Reading a nanobody's interface with a plant UBC domain

The target is a green plant protein containing a UBC core domain, the fold found in ubiquitin-conjugating enzymes. The site is a stretch of helical surface and its neighboring loops, mixing hydrophobic side chains with polar and acidic ones.

Target sequence: MVSRVNEGTFKLTLQFMEDYPNKPPTVRFVSRMFHPNIYADGSICLDILQNQWSPIYDVAAILTSIQSLLCDPNPNSPANSEAARMFSENKREYNRRVREIVEQSWTAD

Starting nanobody: QVQLVESGGGLVQAGGSLRLSCAASGRTSSTYPMGWFRQAPGKEREIVGAISASGTGTYYADSVRGRVTISRDYAQNTVYLQMNSLKPEDTAVYYCAALPLIPYGTFKDESLWKYWGQGTQVTVSS

Computed backbone of the complex, before any changes:
């Protein structure tokens, strides 16, 4: 699964189990990410994939929510403390690091 | 932009049935989860139920579970709320709504729903 955010291209996996849609799919970025709400292992701190899950969220809704999260980090769900601190305290450096990751995504294998 | 128009409301006796319709028009309205809310006089608007864009997932509030069914007709771009075994407590204005973005919070919170119809009155007499 490939998604675009801030002109970057990022790969993620969605694993649907037999209990879907009663339980959320497991969603994980394969591409390297630098984002306040994305863990080092690529998992995502997003409440609709956890305690706010509902069967009414299909793949399109999940992807739209992830795209929105990438553009607008949630300060209340820090998963990467360096990215979260940098986002809040040094926006210029945060933007530079994000740009580097975006540029890496253009050449990623 | 999505436009939603409800229809099918009216007066019905307790124990009866009624089907509400929500005709959607505009950009890609069939790609959003859709829901039904209701607001009784003097009460806050509450969710009745919702359906995924694909139609494979549904939610129903406990107060109506087992008595209502939400379905979609993609050819007509219409969402239905079939209500059975109606009670006087079901008397309310019923609203159709669409949920285009869900970054945080619960879908039960009306403030997350972006597009709304004007509502249709359902009155259940005892």
């Amino acid at each position: 699964m490939v998604s675009r955010v801030n002109e970057g291209t990022f790969k993620l996996t969605l694993q649907f189990m037999e209990d879907y849609p009663n339980k959320p799919p497991t969603v994980r970025f394969v591409s390297r990410m630098f984002h306040p709400n994305i863990y080092a292992d690529g998992s995502i701190c997003l409440d609709i994939l956890q305690n706010q899950w509902s069967p009414i969220y299909d793949v399109a809704a999940i992807l739209t929510s992830i795209q929105s999260l990438l553009c607008d980090p949630n300060p209340n769900s820090p998963a990467n403390s360096e990215a979260a601190r940098m986002f809040s305290e040094n926006k210029r450096e945060y933007n530079r690091r994000v740009r580097e990751i975006v540029e890496q995504s253009w050449t990623a294998d | 932009q999505v436009q939603l128009v409800e229809s099918g409301g009216g007066l019905v006796q307790a124990g009866g049935s009624l089907r509400l319709s929500c005709a959607a028009s505009g950009r890609t309205s069939s790609t959003y989860p859709m829901g039904w809310f209701r607001q009784a006089p003097g009460k806050e608007r509450e969710i009745v139920g919702a359906i995924s864009a694909s139609g494979t997932g549904t939610y129903y509030a406990d107060s109506v579970r087992g008595r209502v069914t939400i379905s979609r007709d993609y050819a007509q771009n219409t969402v239905y709320l079939q209500m059975n075994s109606l009670k006087p407590e079901d008397t309310a204005v019923y609203y159709c709504a669409a949920l285009p973005l869900i970054p945080y919070g619960t879908f039960k919170d009306e403030s997350l729903w972006k597009y709304w119809g004007q509502g249709t009155q359902v009155t259940v007499s005892s």

Every structure here is predicted, and every verdict on binding is computed from those structures rather than measured. Residues are numbered sequentially along each chain, not by an antibody scheme.

The nanobody starts out using its CDR2 and CDR3 loops. In CDR2, A50 and S52 rest against target I56, while A53 and S54 make backbone hydrogen bonds to target D58. In CDR3, L101 meets target T64, and I102 leans on target Y57 with a backbone hydrogen bond to target S65. Binder Y104 lies against target L46, D47, L69 and N74, G105 makes a backbone hydrogen bond to target D47, and F107 covers target S54 and I56. Each candidate is made from the best design so far, the incumbent, and compared with it.

The first candidate changes L to N at position 99 and P to Y at position 100, and is predicted to bind far worse. The original CDR3 residues only graze target Y57 and T64, respectively, yet the mutant cannot be placed reliably. One or both may help shape the loop.

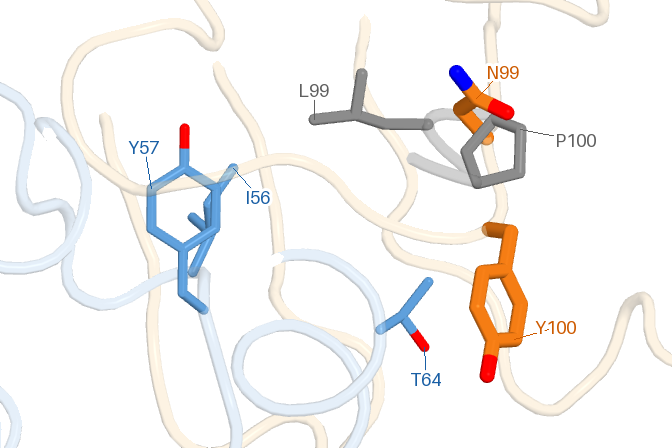
L to N at 99 and P to Y at 100, overlaid on the incumbent's pose, with old side chains gray, new ones orange, and target I56, Y57 and T64 blue. The close-ups each come from a single predicted structure, whose polar contacts are dashed; only those that persist from model to model count as bonds in the text.

Changing A to Y at position 50 and G to L at position 105 also makes predicted binding far worse. No convincing complex emerges. The small originals sit against target I56 and D47, so crowding at either spot is plausible.

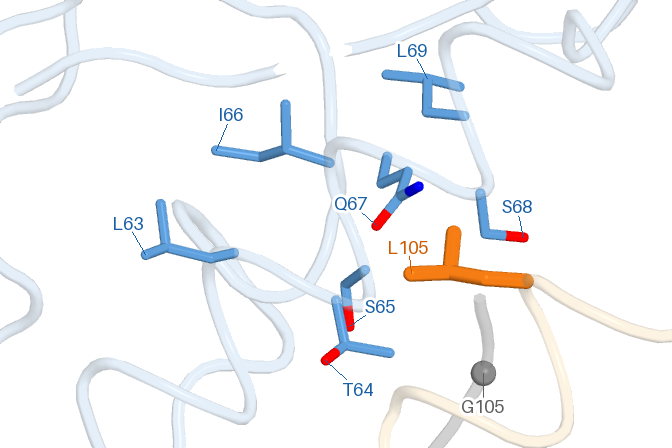
G to L at 105, overlaid on the incumbent's pose, with target L63 through L69.

Next come G to P at position 57 and G to Q at position 105, a pair predicted to bind far worse. Binder G57 brushes target P55 and I56, and G105 bonds to target D47, but the mutant's placement is uncertain. Glycine allows backbone angles that either replacement may resist.

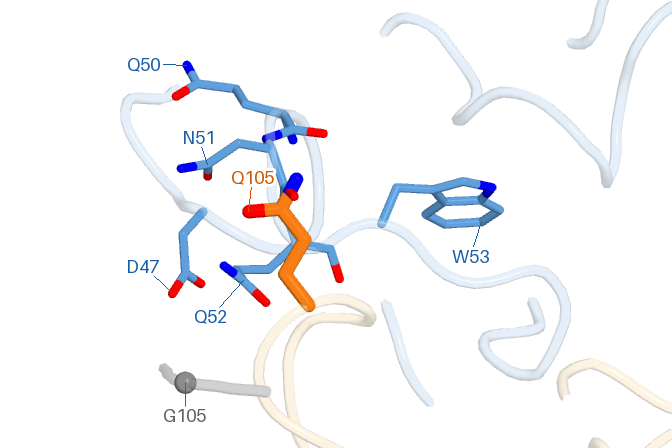
G to Q at 105, overlaid on the incumbent's pose, with target D47, Q52 and W53.

With I to P at position 102, the nanobody is predicted to bind better. Isoleucine's backbone hydrogen bond to target S65 goes, but proline keeps the contact with target Y57 and also nestles against target I48, A61 and S65. Its compact ring seems to suit this largely hydrophobic patch and may stiffen CDR3. This becomes the incumbent.

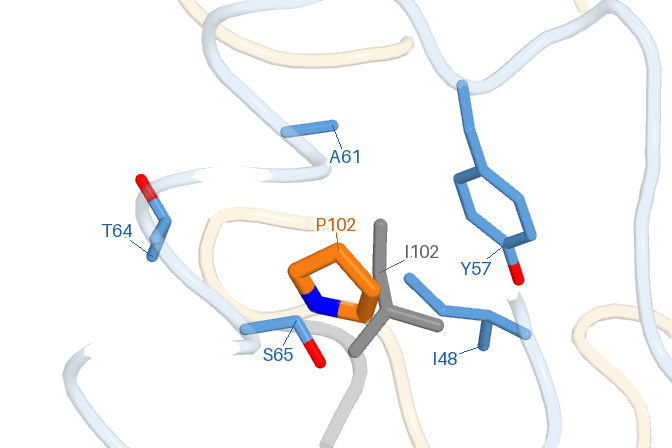
I to P at 102, with target I48, Y57, A61 and S65.

A candidate combining Y to R at position 104 with T to S at position 106 is predicted to bind better. In the incumbent, tyrosine rests on target N74, whereas arginine, a long hydrogen bond donor, reaches the backbone of target D72. Serine makes a backbone hydrogen bond to target Q52, which threonine only skims. Either could explain the gain, and both mutations carry forward.

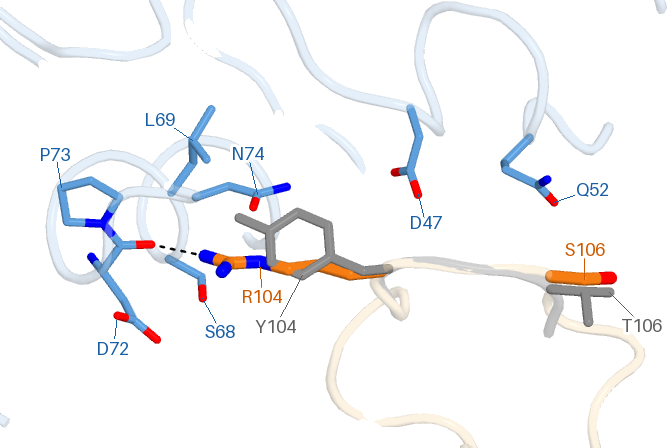
Y to R at 104 and T to S at 106, with target Q52, D72 and N74.

Mutating T to V at position 56 and P to I at position 102 gives a design predicted to bind worse. Position 56 stays in faint contact with target P21. Isoleucine keeps most of proline's neighbors but no longer sits against target S65, and contacts with target D58 and T64 drop away elsewhere. The bulkier residue may disturb how both loops sit.

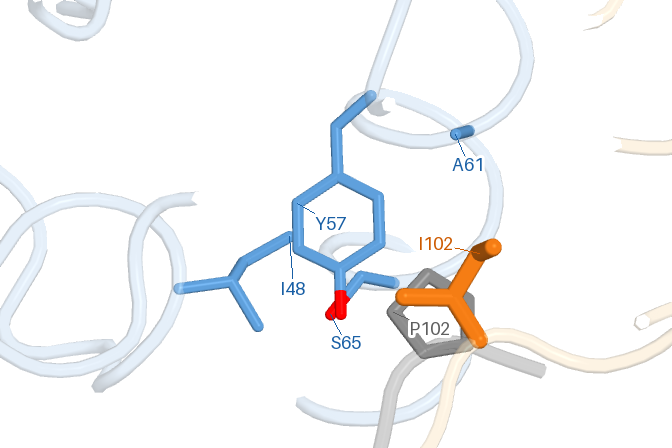
P to I at 102, with target I48, Y57, A61 and S65.

The pairing of A to R at position 50 and F to I at position 107 is predicted to bind far worse. Both originals press on target I56, and the mutant has no dependable binding arrangement. A large, charged arginine seems a poor neighbor for that hydrophobic residue, though its effect is not isolated.

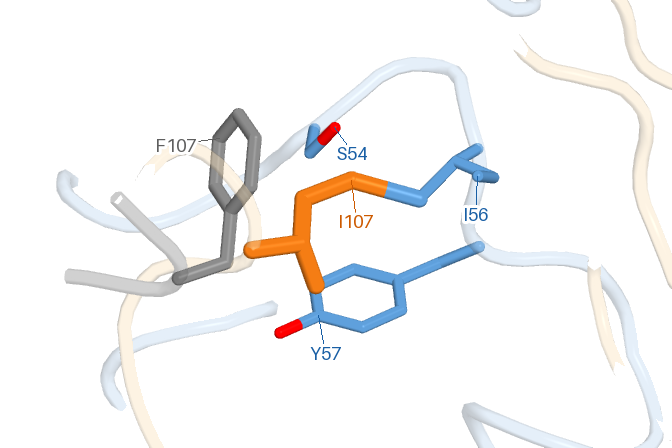
F to I at 107, with target S54, I56 and Y57.

With P to V at position 100 and P to I at position 102, predicted binding is worse. Position 100 loses its light touch on target T64. Isoleucine regains the backbone hydrogen bond to target S65 but gives up target I48, while other contacts with target D58 and T64 disappear. That bond apparently does not repay the losses.

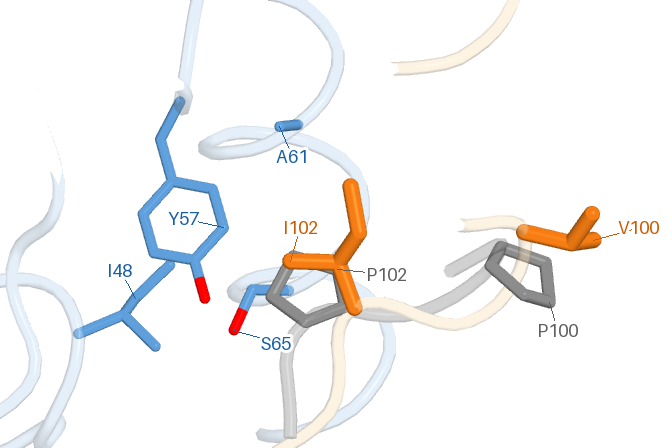
P to V at 100 and P to I at 102, with target I48, Y57, A61 and S65.

Another candidate changes L to I at position 99 and G to Y at position 105, and is predicted to bind far worse. In the incumbent, L99 skims target I56 and Y57, and G105 bonds to target D47. The mutant finds no reliable fit, perhaps because an aromatic ring obstructs that close backbone approach.

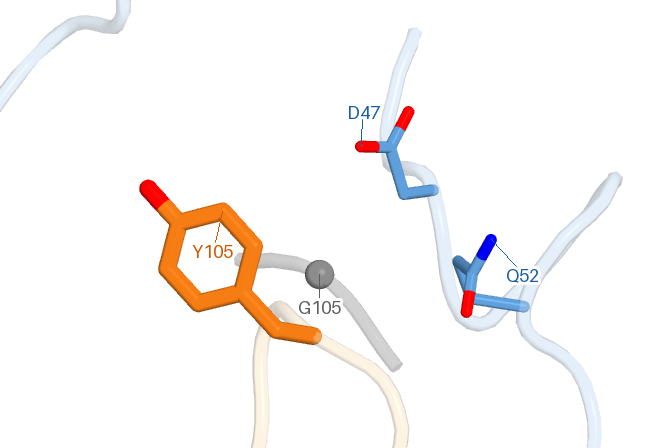
G to Y at 105, with target D47 and Q52.

Swapping G to I at position 57 and G to S at position 105 yields far worse predicted binding. The complex is too uncertain to show what becomes of the contacts with target P55, I56 and D47. Even serine may be too much at 105, although position 57 could also be responsible.

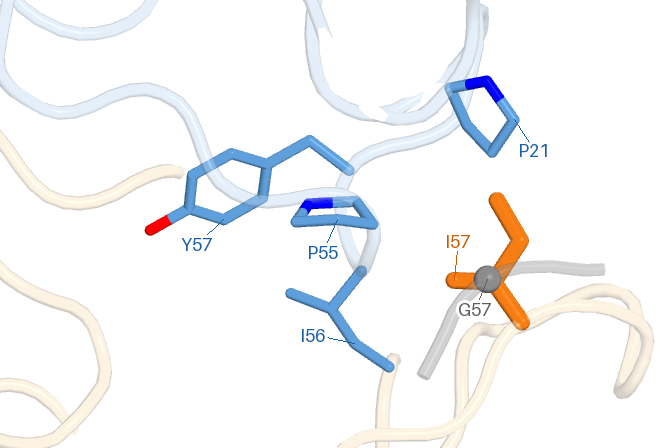
G to I at 57, with target P21, P55, I56 and Y57.

After L to I at position 101 and F to L at position 107, the nanobody is predicted to bind about as well as before. The new residues hold target T64 and I56 but release target S68 and S54. Binder P103 gains target Y57 and R104 gains target S68 and L69, while S52 loses target D58. These trades seem to cancel, and the incumbent stays.

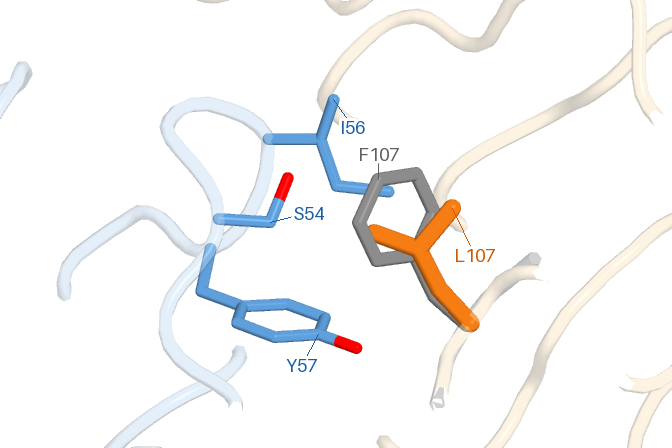
F to L at 107, with target S54, I56 and Y57.

The candidate with S to N at position 54 and L to A at position 112 is predicted to bind far better. Asparagine keeps the backbone hydrogen bond to target D58 and lies against that residue, replacing serine's additional hydrogen bond. Position 112 has no lasting target contact either way. Binder S52 loses its contact with target D58, and S106 its bond to target Q52. The contacts do not explain the gain, but both mutations join the incumbent.

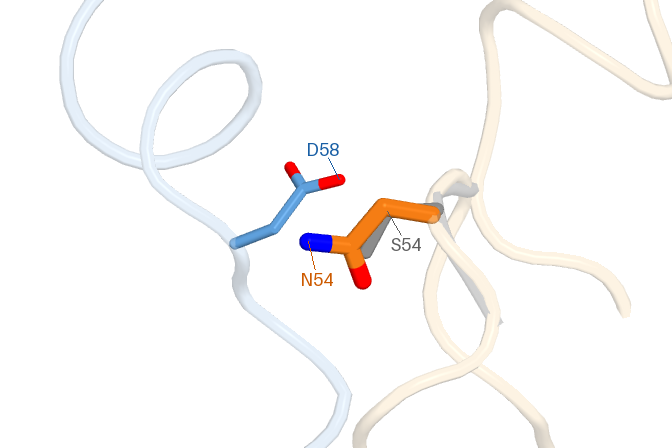
S to N at binder position 54, with target D58.

On its own, P to N at position 102 makes predicted binding far worse. Asparagine leaves the patch of target I48, Y57, A61 and S65 to hydrogen bond with target S68. Binder L99 picks up target Y57, but R104 slips off target N74. A polar amide appears a poor substitute for the snug ring.

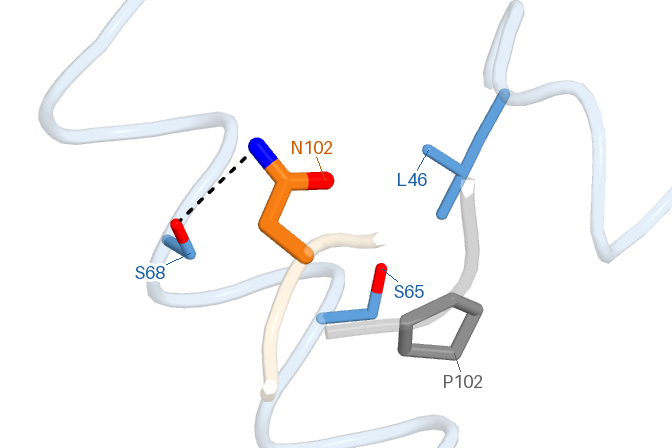
P to N at 102, with the incumbent overlaid on the new pose beside target L46, S65 and S68.

A design carrying I to L at position 51 and G to K at position 105 is predicted to bind far worse. Position 51 still just grazes target I56. Lysine might seem a natural partner for acidic target D47, yet it makes no stable contact and the backbone hydrogen bond vanishes. Binder P102 also moves off its hydrophobic patch toward target S68, suggesting that loop geometry outweighs charge here.

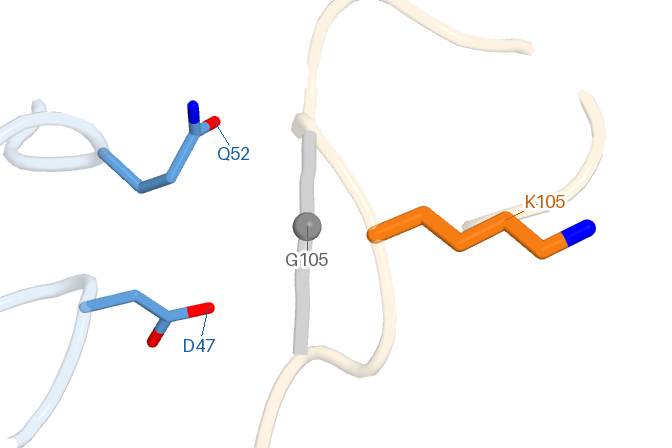
G to K at 105, with target D47 and Q52.

Changing A to L at position 53 gives a candidate predicted to bind far worse. Alanine only brushes target I56 and D58, while leucine makes a backbone hydrogen bond to target D58 and reaches target A61. Other contacts appear too, but binder P102 loses target I48, Y57 and A61. The local gain seems to displace something more valuable.

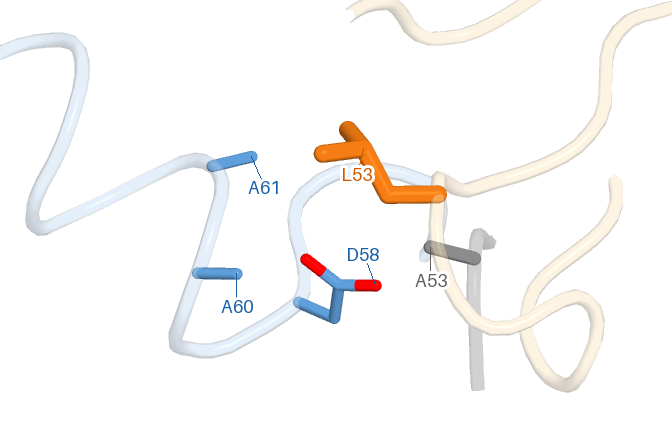
A to L at 53, with target D58, A60 and A61.

With P to V at position 102, the design is predicted to bind far worse. Valine sits against target S68 instead of proline's patch, and binder L101 and R104 lose target T64 and N74. Being small and hydrophobic is apparently not enough.

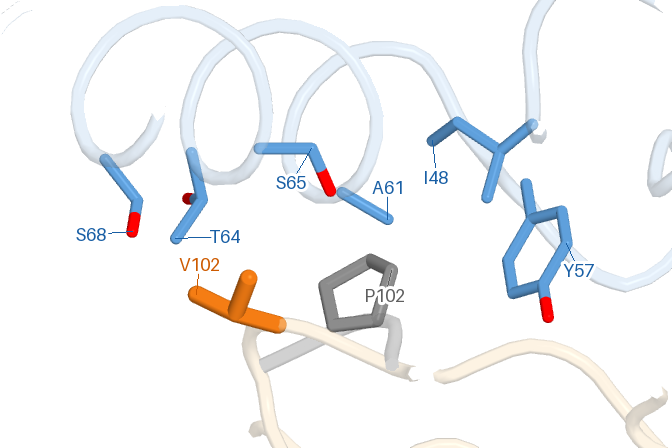
P to V at 102, with target I48, Y57, A61, S65 and S68.

Combining A to G at position 53 with P to V at position 102 leads to worse predicted binding. Glycine, like alanine, skims target I56 and D58. Valine now retains target I48, Y57, A61 and S65, though binder L101 still loses target T64. The drop is milder than with valine alone, hinting that glycine leaves room to accommodate it.

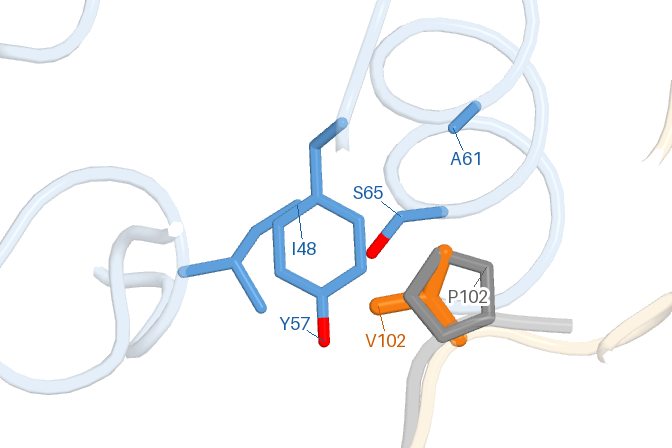
P to V at 102, with target I48, Y57, A61 and S65.

The candidate with G to I at position 57 and R to L at position 104 is predicted to bind far worse. Isoleucine presses more closely on target P55 and I56, but leucine, whose side chain cannot hydrogen bond, loses arginine's hold on target D72 and N74. The nanobody shifts, bringing L99 and L101 onto target Y57 while pulling A50 off target I56 and P102 off target I48 and Y57. Either mutation could drive the shift.

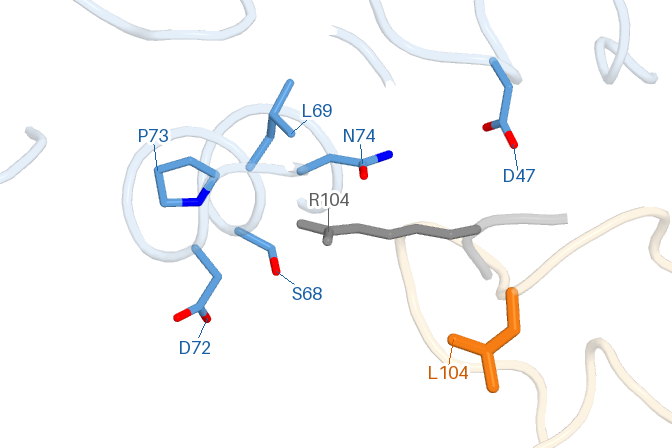
R to L at 104, with target D47, D72, P73 and N74.

The best design carries I to P at position 102, Y to R at 104, T to S at 106, S to N at 54 and L to A at 112. It has a confidently modelled interface and is predicted to bind far better than the start.

Final sequence: QVQLVESGGGLVQAGGSLRLSCAASGRTSSTYPMGWFRQAPGKEREIVGAISANGTGTYYADSVRGRVTISRDYAQNTVYLQMNSLKPEDTAVYYCAALPLPPRGSFKDESAWKYWGQGTQVTVSS

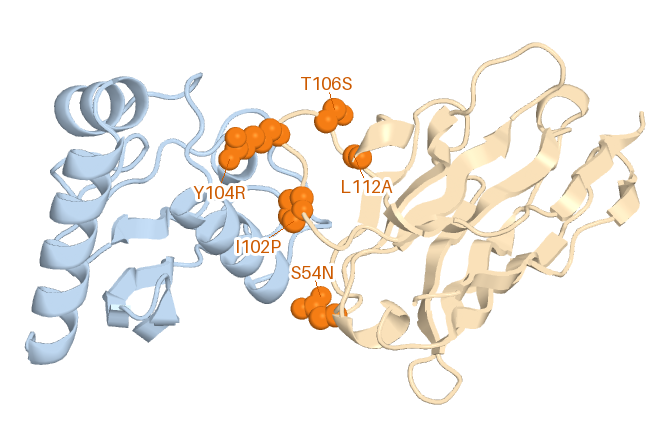
The final complex, with the target pale blue, the binder pale orange and the mutated side chains as orange spheres.

The predictions favor a binder that seats proline at 102 against target I48, Y57, A61 and S65, where isoleucine, valine and asparagine all fare worse. They favor arginine at 104 reaching the backbone of target D72, and asparagine at 54 beside target D58, though these share their credit with S106 and A112, respectively. Hydrophobic residues at 101 and 107 cover target T64 and I56, with some latitude in shape.

Elsewhere the predictions favor staying small: glycine at 105 for the backbone hydrogen bond to target D47, alanine at 50 and glycine at 57 beside target I56, and little bulk at 53. Every candidate altering 50, 57 or 105 is predicted to bind far worse, although each carries a second mutation. Above all, they argue against new contacts that come at the cost of pulling P102 off its patch.